# A nanobody against cytochrome b-c1 complex subunit 6

The surface our nanobody covers is mostly helical, with a cluster of acidic side chains, exposed hydrophobic patches and an arginine among them. It belongs to cytochrome b-c1 complex subunit 6 from Onchocercidae.

Here is the target: MMGDNDEVETQPLTVDEEEVMDSLIKFREECIAHTGKWKKLLDECTERVNSKAKTKESCHYEMVDYIQALDHCAMPKAFAALK

And here is the starting nanobody: EVQLVESGGGLVQPGGSLRLSCAASGRTLSGYVVAWFRQAPGQEREFVAGIVWEFDYTLYADSVRGRFTNSRDNSKNTLYLQMNSLRAEDTAVYYCAAYLLLRARDPDDRSNYSYWGQGTLVTVSS

Predicted complex (target, then binder):
């Protein structure tokens, strides 16, 4: 049978994914102190972009760099805590 | 699992103001990206404003920057959208949406969002 409408909705988190999420959030909070350099760059970009009425500049790369730095610290701790 | 409920929509005159609320339940919004999208008749849902909850990083679509303000109340697990200087083109159904930030993704891309509210209608008309 052809022509099925395969609209796929993004699924909620499973129980295991929720546990990983809770652990990651906890250790992200702990790791914020180690990411001040990247946070400052993101904050400066955000303030610059949001102060303009119109701009093509985005802070995407600053956000990516910050998340990567934060999770570089937080991910190993979060998974170690889950055993 | 996150459930999102929007409120605060209504009829307002051009130049007026309105404040939308998005109350989340089931889980705290820590770790999530939360955003407002809107859909006018015959249009695709378009990004309006978003926040990376944990970092308080807020971004806006060009069409609303300077007029709309995101804010969060972490104790109430609620996102607000203060809409000022409203125009007829702001008429739309406004949706609150969220996704878990496990890897960097663009907050203005609606395909990244896992949870959606039912929407609240904003009509800007004389």
């Amino acid at each position: 049978m052809m022509g099925d409408n395969d609209e796929v909705e993004t699924q909620p988190l499973t129980v295991d994914e929720e546990e990983v999420m809770d652990s990651l959030i906890k250790f992200r909070e702990e790791c914020i102190a180690h990411t001040g350099k990247w946070k400052k760059l993101l904050d400066e970009c955000t303030e610059r972009v949001n102060s303009k009425a119109k701009t093509k500049e985005s802070c995407h790369y600053e956000m990516v760099d910050y998340i990567q730095a934060l999770d570089h610290c937080a991910m190993p701790k979060a998974f170690a805590a889950l055993k | 699992e996150v459930q999102l409920v929007e409120s605060g929509g209504g009829l307002v005159q051009p130049g007026g103001s309105l404040r939308l609320s998005c109350a989340a339940s089931g889980r705290t919004l820590s770790g999530y990206v939360v955003a407002w999208f809107r859909q006018a008749p015959g249009q695709e849902r378009e990004f309006v404003a978003g926040i990376v909850w944990e970092f308080d990083y807020t971004l806006y679509a060009d069409s609303v920057r300077g007029r709309f303000t995101n804010s969060r109340d972490n104790s109430k697990n609620t996102l607000y959208l203060q809409m000022n200087s409203l125009r007829a083109e702001d008429t739309a159904v406004y949706y609150c949406a969220a996704y878990l930030l496990l890897r960097a993704r663009d907050p203005d891309d609606r395909s990244n969002y896992s949870y959606w509210g039912q929407g609240t209608l904003v009509t800007v008309s004389s």

We number sequentially along each chain, without an antibody numbering scheme. At the start, the binder's CDR1 loop meets target Glu18 and Asp22, CDR2 lies against Leu42, Met63 and Tyr66, and CDR3 reaches Met21, Arg28 and Ile67. All structures and binding changes here are computed predictions, with nothing measured at the bench. Every mutation is in the binder, made on the best design so far.

## Round 1: Tyr113Ile

We begin with Tyr113Ile, in CDR3, where the tyrosine only grazes target Thr10. The predicted effect on the binder's hold: looser. The variant has no reliable placement on the target, and so faint a contact doesn't explain why. We keep tyrosine.

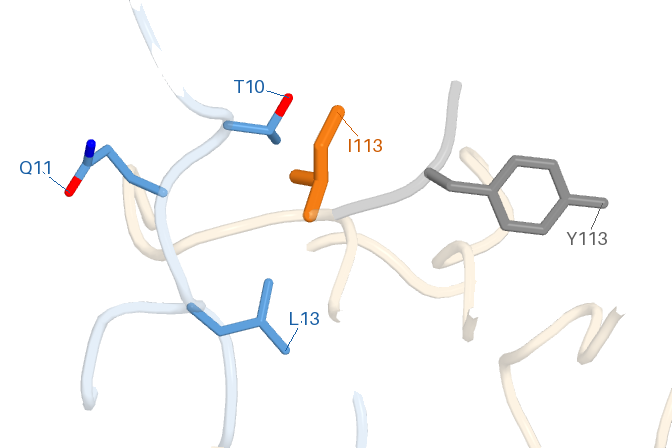
Tyr113Ile is laid onto the earlier pose, with the old side chain gray, the new one orange, and target Thr10, Gln11 and Leu13 blue. Each close-up shows one of several predicted models, with close polar atoms joined by dashes; some don't hold up in repeat predictions, and the text doesn't count them.

## Round 2: Tyr113Arg + Ser114Thr

Now the same tyrosine changes along with Ser114, which rests against target Thr10. With Tyr113Arg + Ser114Thr, predicted binding deteriorates versus the starting design, and no dependable pose emerges. Tyr113 may support the loop's shape, though the threonine could share the blame.

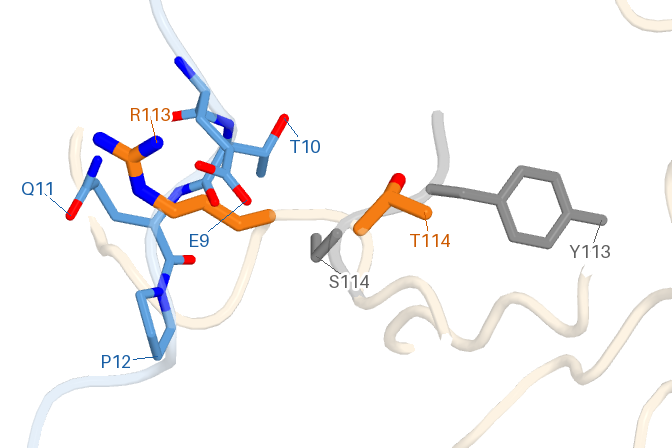
Tyr113Arg + Ser114Thr is overlaid on the earlier pose beside target Glu9, Thr10, Gln11 and Pro12.

## Round 3: Tyr57Ile

Over in CDR2, Tyr57 lies against target Leu42, Thr46, Cys59 and Met63. On this prediction, Tyr57Ile would make binding stronger, so we carry it forward.

Isoleucine meets target Leu42 and Tyr66, and the nanobody shifts. Binder Val52 gains target Met63 and binder Leu102 gains Glu17, while contacts with target Asn50 and binder Glu54's packing on Arg28 are lost. The smaller hydrophobic side chain probably lets the whole binder settle differently.

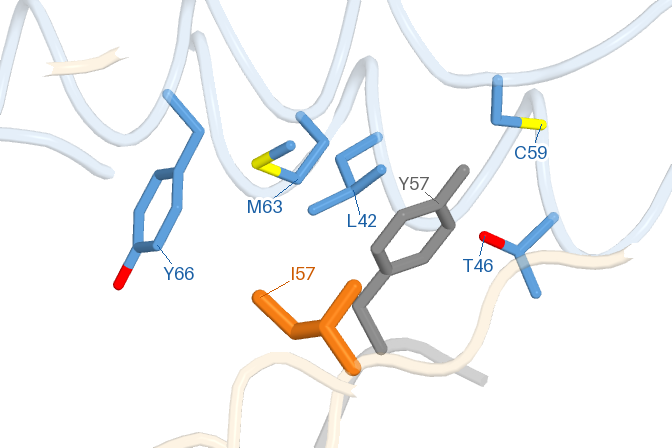
Tyr57Ile is shown with target Leu42, Thr46, Cys59, Met63 and Tyr66.

## Round 4: Leu102Thr

Next is Leu102Thr, at a CDR3 leucine nestled against target Glu17, Val20 and Met21. The modelled hold gets looser, and leucine stays. The new pose is uncertain, but threonine is plausibly too short and polar to cover this patch.

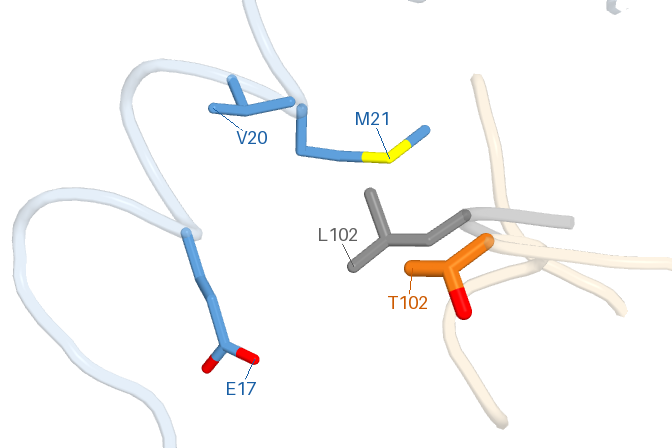
Leu102Thr appears beside target Glu17, Val20 and Met21.

## Round 5: Gly31Asp + Ala104Val

Gly31 in CDR1 just brushes target Met21 and Ile25, while Ala104 in CDR3 sits against Val64, Ile67 and Gln68. With Gly31Asp + Ala104Val, predicted binding deteriorates sharply versus the best design so far, leaving no trustworthy pose. Both mutations enlarge a small residue, so crowding is possible, but this round can't separate them.

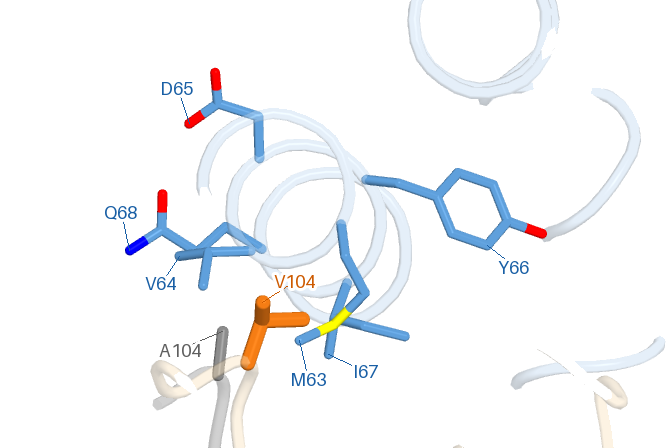
Ala104Val is laid onto the earlier pose near target Val64, Ile67 and Gln68.

## Round 6: Leu101Ile

Leu101, in CDR3, touches target Ile67 and hydrogen-bonds through its own backbone to target Arg28. On this prediction, Leu101Ile would make binding much weaker. The binder can't be placed with confidence. These side chains are isomers, so shape is the likely issue: isoleucine branches right beside the backbone, where it might disturb that hydrogen bond.

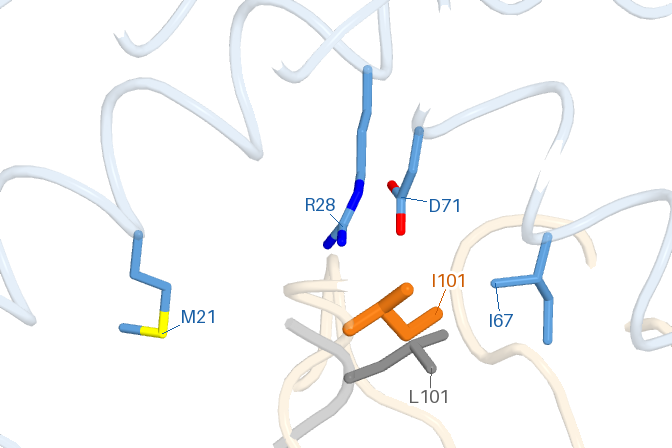
Leu101Ile is drawn with target Met21, Arg28, Ile67 and Asp71.

## Round 7: Leu100Met

One position earlier comes Leu100Met, where the leucine contacts target Glu17 and Met21. The computed effect on the hold: tighter, giving a new best design so far. Methionine keeps both contacts and adds target Glu18, probably because its longer, flexible chain reaches farther along the helix.

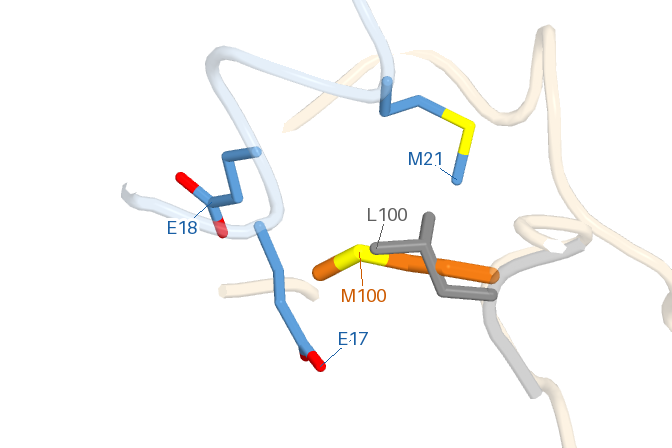
Leu100Met is shown against target Glu17, Glu18 and Met21.

## Round 8: Arg27Pro

In CDR1, Arg27 lies along target Glu18 and forms salt bridges with it and Asp22. With Arg27Pro, predicted binding falls below that of the best design so far. Proline scarcely reaches Glu18. Binder Phe55 picks up target Ile32, but that apparently can't repay the lost charge pairing.

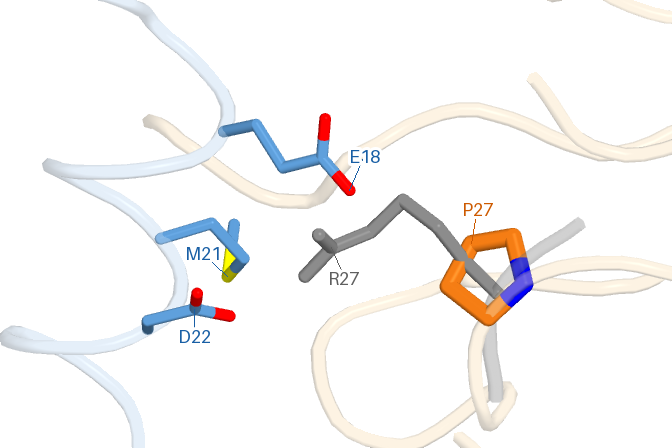
Arg27Pro appears with target Glu18, Met21 and Asp22.

## Round 9: Arg27Lys + Leu102Ile

Arg27 bridges to target Glu18 and Asp22, and Leu102 currently rests on target Glu17 and Met21. On this prediction, Arg27Lys + Leu102Ile would make binding weaker, so neither is kept. Isoleucine retains both partners, whereas lysine bridges only to Glu18. Losing arginine's broad charged tip is the likelier cause, although neither mutation is tested alone.

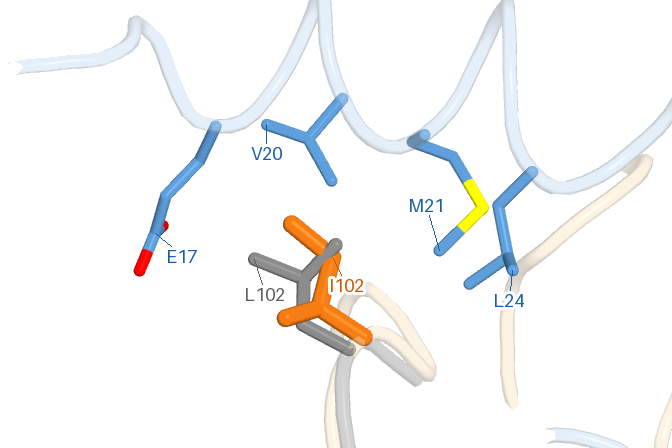
Leu102Ile is shown among target Glu17, Val20, Met21 and Leu24.

## Round 10: Gly31Asp

Here is Gly31Asp by itself, at the glycine that skims target Met21 and Ile25. The predicted hold becomes far looser, with no well-defined pose. So this mutation is damaging even without Ala104Val, presumably because it pushes a charge against hydrophobic residues. Valine's own effect remains unknown.

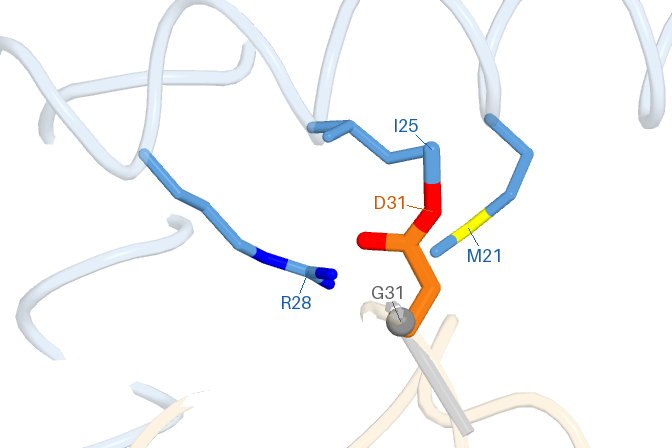
Gly31Asp is drawn near target Met21, Ile25 and Arg28.

## Round 11: Leu101Tyr

We return to Leu101, which touches target Ile67 and bonds through its backbone to Arg28. With Leu101Tyr, computed binding deteriorates greatly versus the best design so far. There is no reliable pose to inspect, but a rigid aromatic ring may simply not fit here.

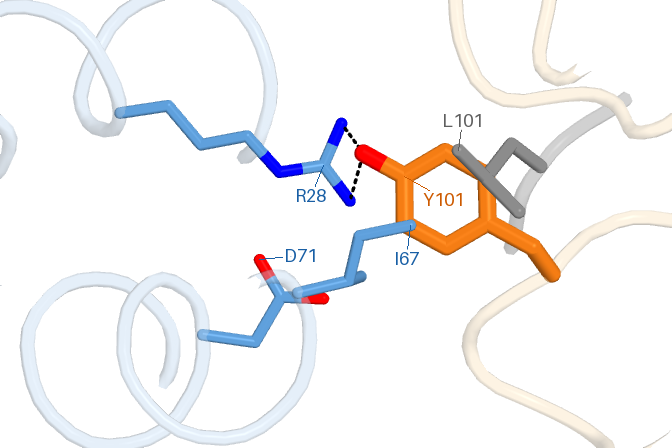
Leu101Tyr appears beside target Arg28, Ile67 and Asp71.

## Round 12: Arg27Glu

Back in CDR1, Arg27 pairs with target Glu18 and Asp22. On this prediction, Arg27Glu would make binding far weaker. The binder's placement becomes uncertain. Reversing the charge likely turns attraction into repulsion, which would explain a larger setback than with neutral proline.

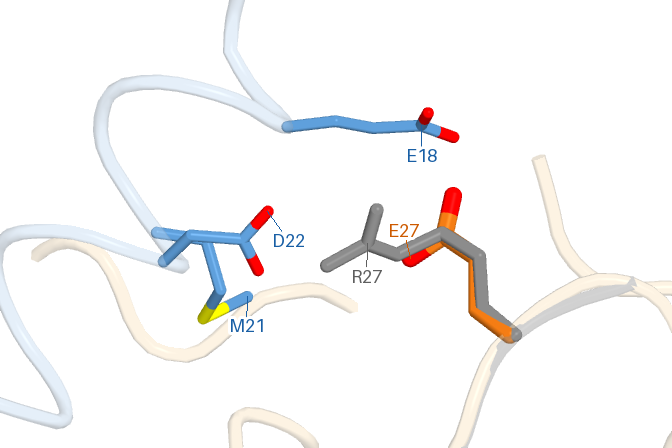
Arg27Glu is overlaid on the earlier pose with target Glu18, Met21 and Asp22.

## Round 13: Leu101Gln + Arg103Gln

Now take Leu101Gln + Arg103Gln, in CDR3. The leucine contacts target Arg28 and Ile67, and the arginine lightly touches target Asp71. The expected effect on the hold: looser, so both are dropped.

Gln101 preserves the backbone hydrogen bond and the packing, while Gln103 finds no lasting partner. Removing positive charge near an acidic surface could matter, as could placing an amide against Ile67. The contacts don't decide it.

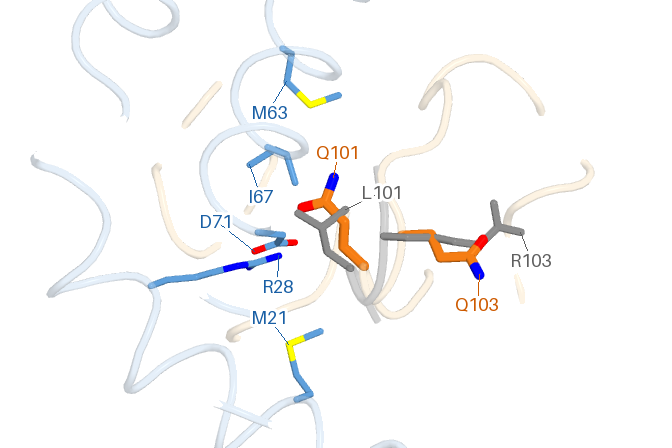
Leu101Gln + Arg103Gln is shown with target Arg28, Ile67 and Asp71.

## Round 14: Leu101Ser

Again we start from Leu101, with its side chain on target Ile67 and its backbone bonded to Arg28. With Leu101Ser, predicted binding improves over the best design so far, and we adopt it.

Serine gives up Ile67 but hydrogen-bonds to Arg28. Binder Arg103 gains a salt bridge to target Glu17, and binder Asp62 bonds to the backbone of target Thr55, while binder Ala104 loses Val64. A small side chain may give the loop room to adjust.

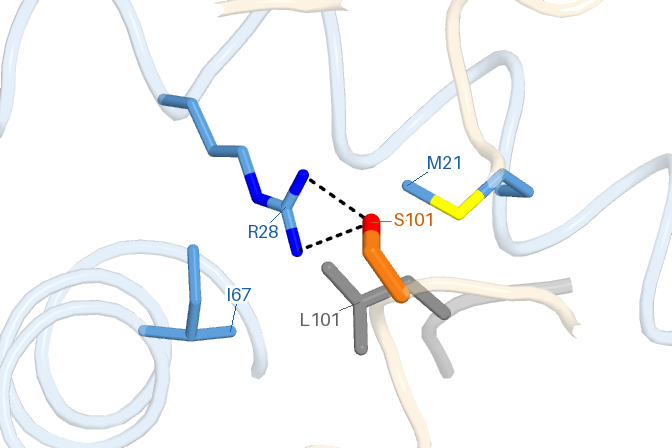
Leu101Ser is drawn beside target Met21, Arg28 and Ile67.

## Round 15: Glu54Gln + Ser101Leu

Glu54, in CDR2, now leans on target Ile25 and forms a salt bridge with Arg28, which also bonds to our Ser101. On this prediction, Glu54Gln + Ser101Leu would make binding stronger, and both go forward.

Gln54 stays against Ile25 and hydrogen-bonds to its backbone and to target Glu29. Leu101 regains its earlier contacts and also packs against Arg28. Binder Phe55 trades target Tyr66 and Ile67 for Arg28 and Ile32, binder Tyr32 meets Met21, and the bond from binder Asp62 disappears.

Since serine beat leucine a round ago, glutamine plausibly helps by removing a negative charge near Glu29. But we never see it with serine, so the gain belongs to the pair.

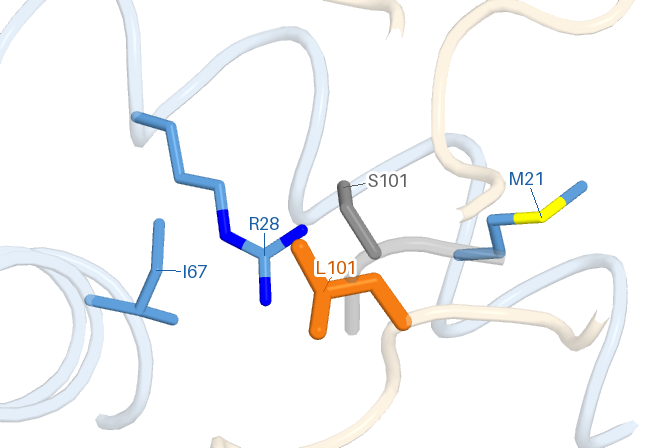
Ser101Leu appears with target Met21, Arg28 and Ile67.

## Round 16: Arg105Lys + Asp108Gln

Next comes Arg105Lys + Asp108Gln, in CDR3. Arg105 makes only glancing contact with target Met63 and Val64, as does Asp108 with target His60. The modelled hold becomes tighter, and we keep both.

Lysine remains just as peripheral. Gln108 hydrogen-bonds to target Ser58 and His60, and both it and binder Asp106 pack against that histidine. The contacts point toward glutamine, though nothing isolates its contribution.

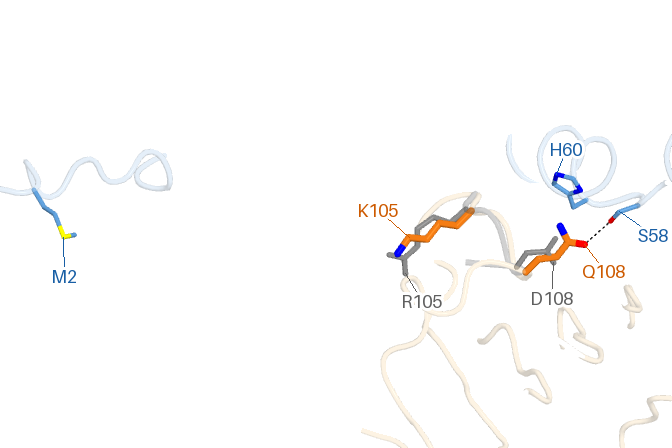
Arg105Lys + Asp108Gln is shown with target Ser58 and His60.

## Round 17: Leu101Tyr + Asp106Val

Leu101 engages target Arg28 and Ile67, and Asp106 rests on target His60. With Leu101Tyr + Asp106Val, predicted binding deteriorates steeply versus the best design so far, and no convincing pose remains. Tyrosine alone was very costly earlier, so it may be enough to explain this. We can't tell what valine does.

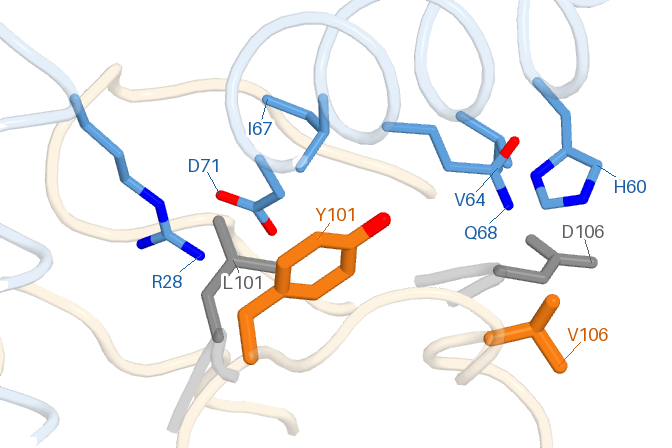
Leu101Tyr + Asp106Val is drawn with target Arg28, His60, Val64 and Ile67.

## What this target wants

The best design overall comes from round 16 and carries Glu54Gln + Tyr57Ile + Leu100Met + Arg105Lys + Asp108Gln, with position 101 back at leucine. Its predicted binding is far better than the starting design's, and its interface is modelled with confidence.

Here is its sequence: EVQLVESGGGLVQPGGSLRLSCAASGRTLSGYVVAWFRQAPGQEREFVAGIVWQFDITLYADSVRGRFTNSRDNSKNTLYLQMNSLRAEDTAVYYCAAYMLLRAKDPQDRSNYSYWGQGTLVTVSS

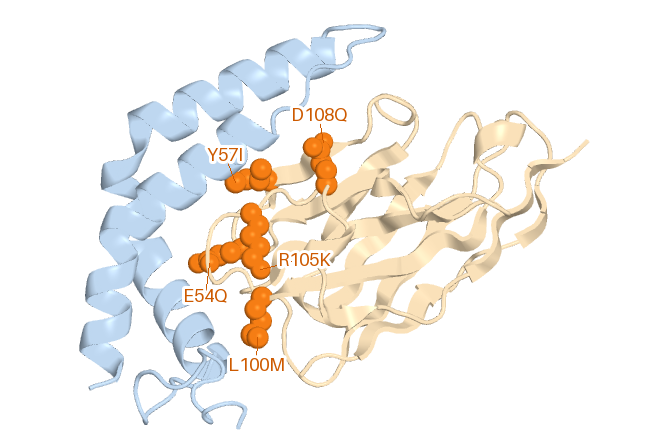
The final complex shows the target in pale blue and the binder in pale orange, with side chains that differ from the start as orange spheres.

So what do the predictions favor? Opposite target Glu18 and Asp22, they favor arginine at binder position 27, reaching both acids. Around target Met21, they favor hydrophobic cover from binder Met100 and Leu102. Against target Leu42 and Tyr66, they prefer compact isoleucine to tyrosine at binder position 57, while the unchanged Phe55 covers target Arg28, Ile32 and Leu70.

At binder positions 54 and 108, the favored design has neutral, hydrogen-bonding glutamines in place of acids, facing target Glu29 and His60, though each arrived with a second mutation. Beside target Arg28, binder position 101 accepts leucine or serine, and the preference may depend on its surroundings.

The predictions argue against acids at binder positions 27 and 31, proline at 27, isoleucine or tyrosine at 101, and threonine at 102. They also favor leaving Gly31 and Tyr113 alone: a residue that hardly meets the target isn't necessarily free to change.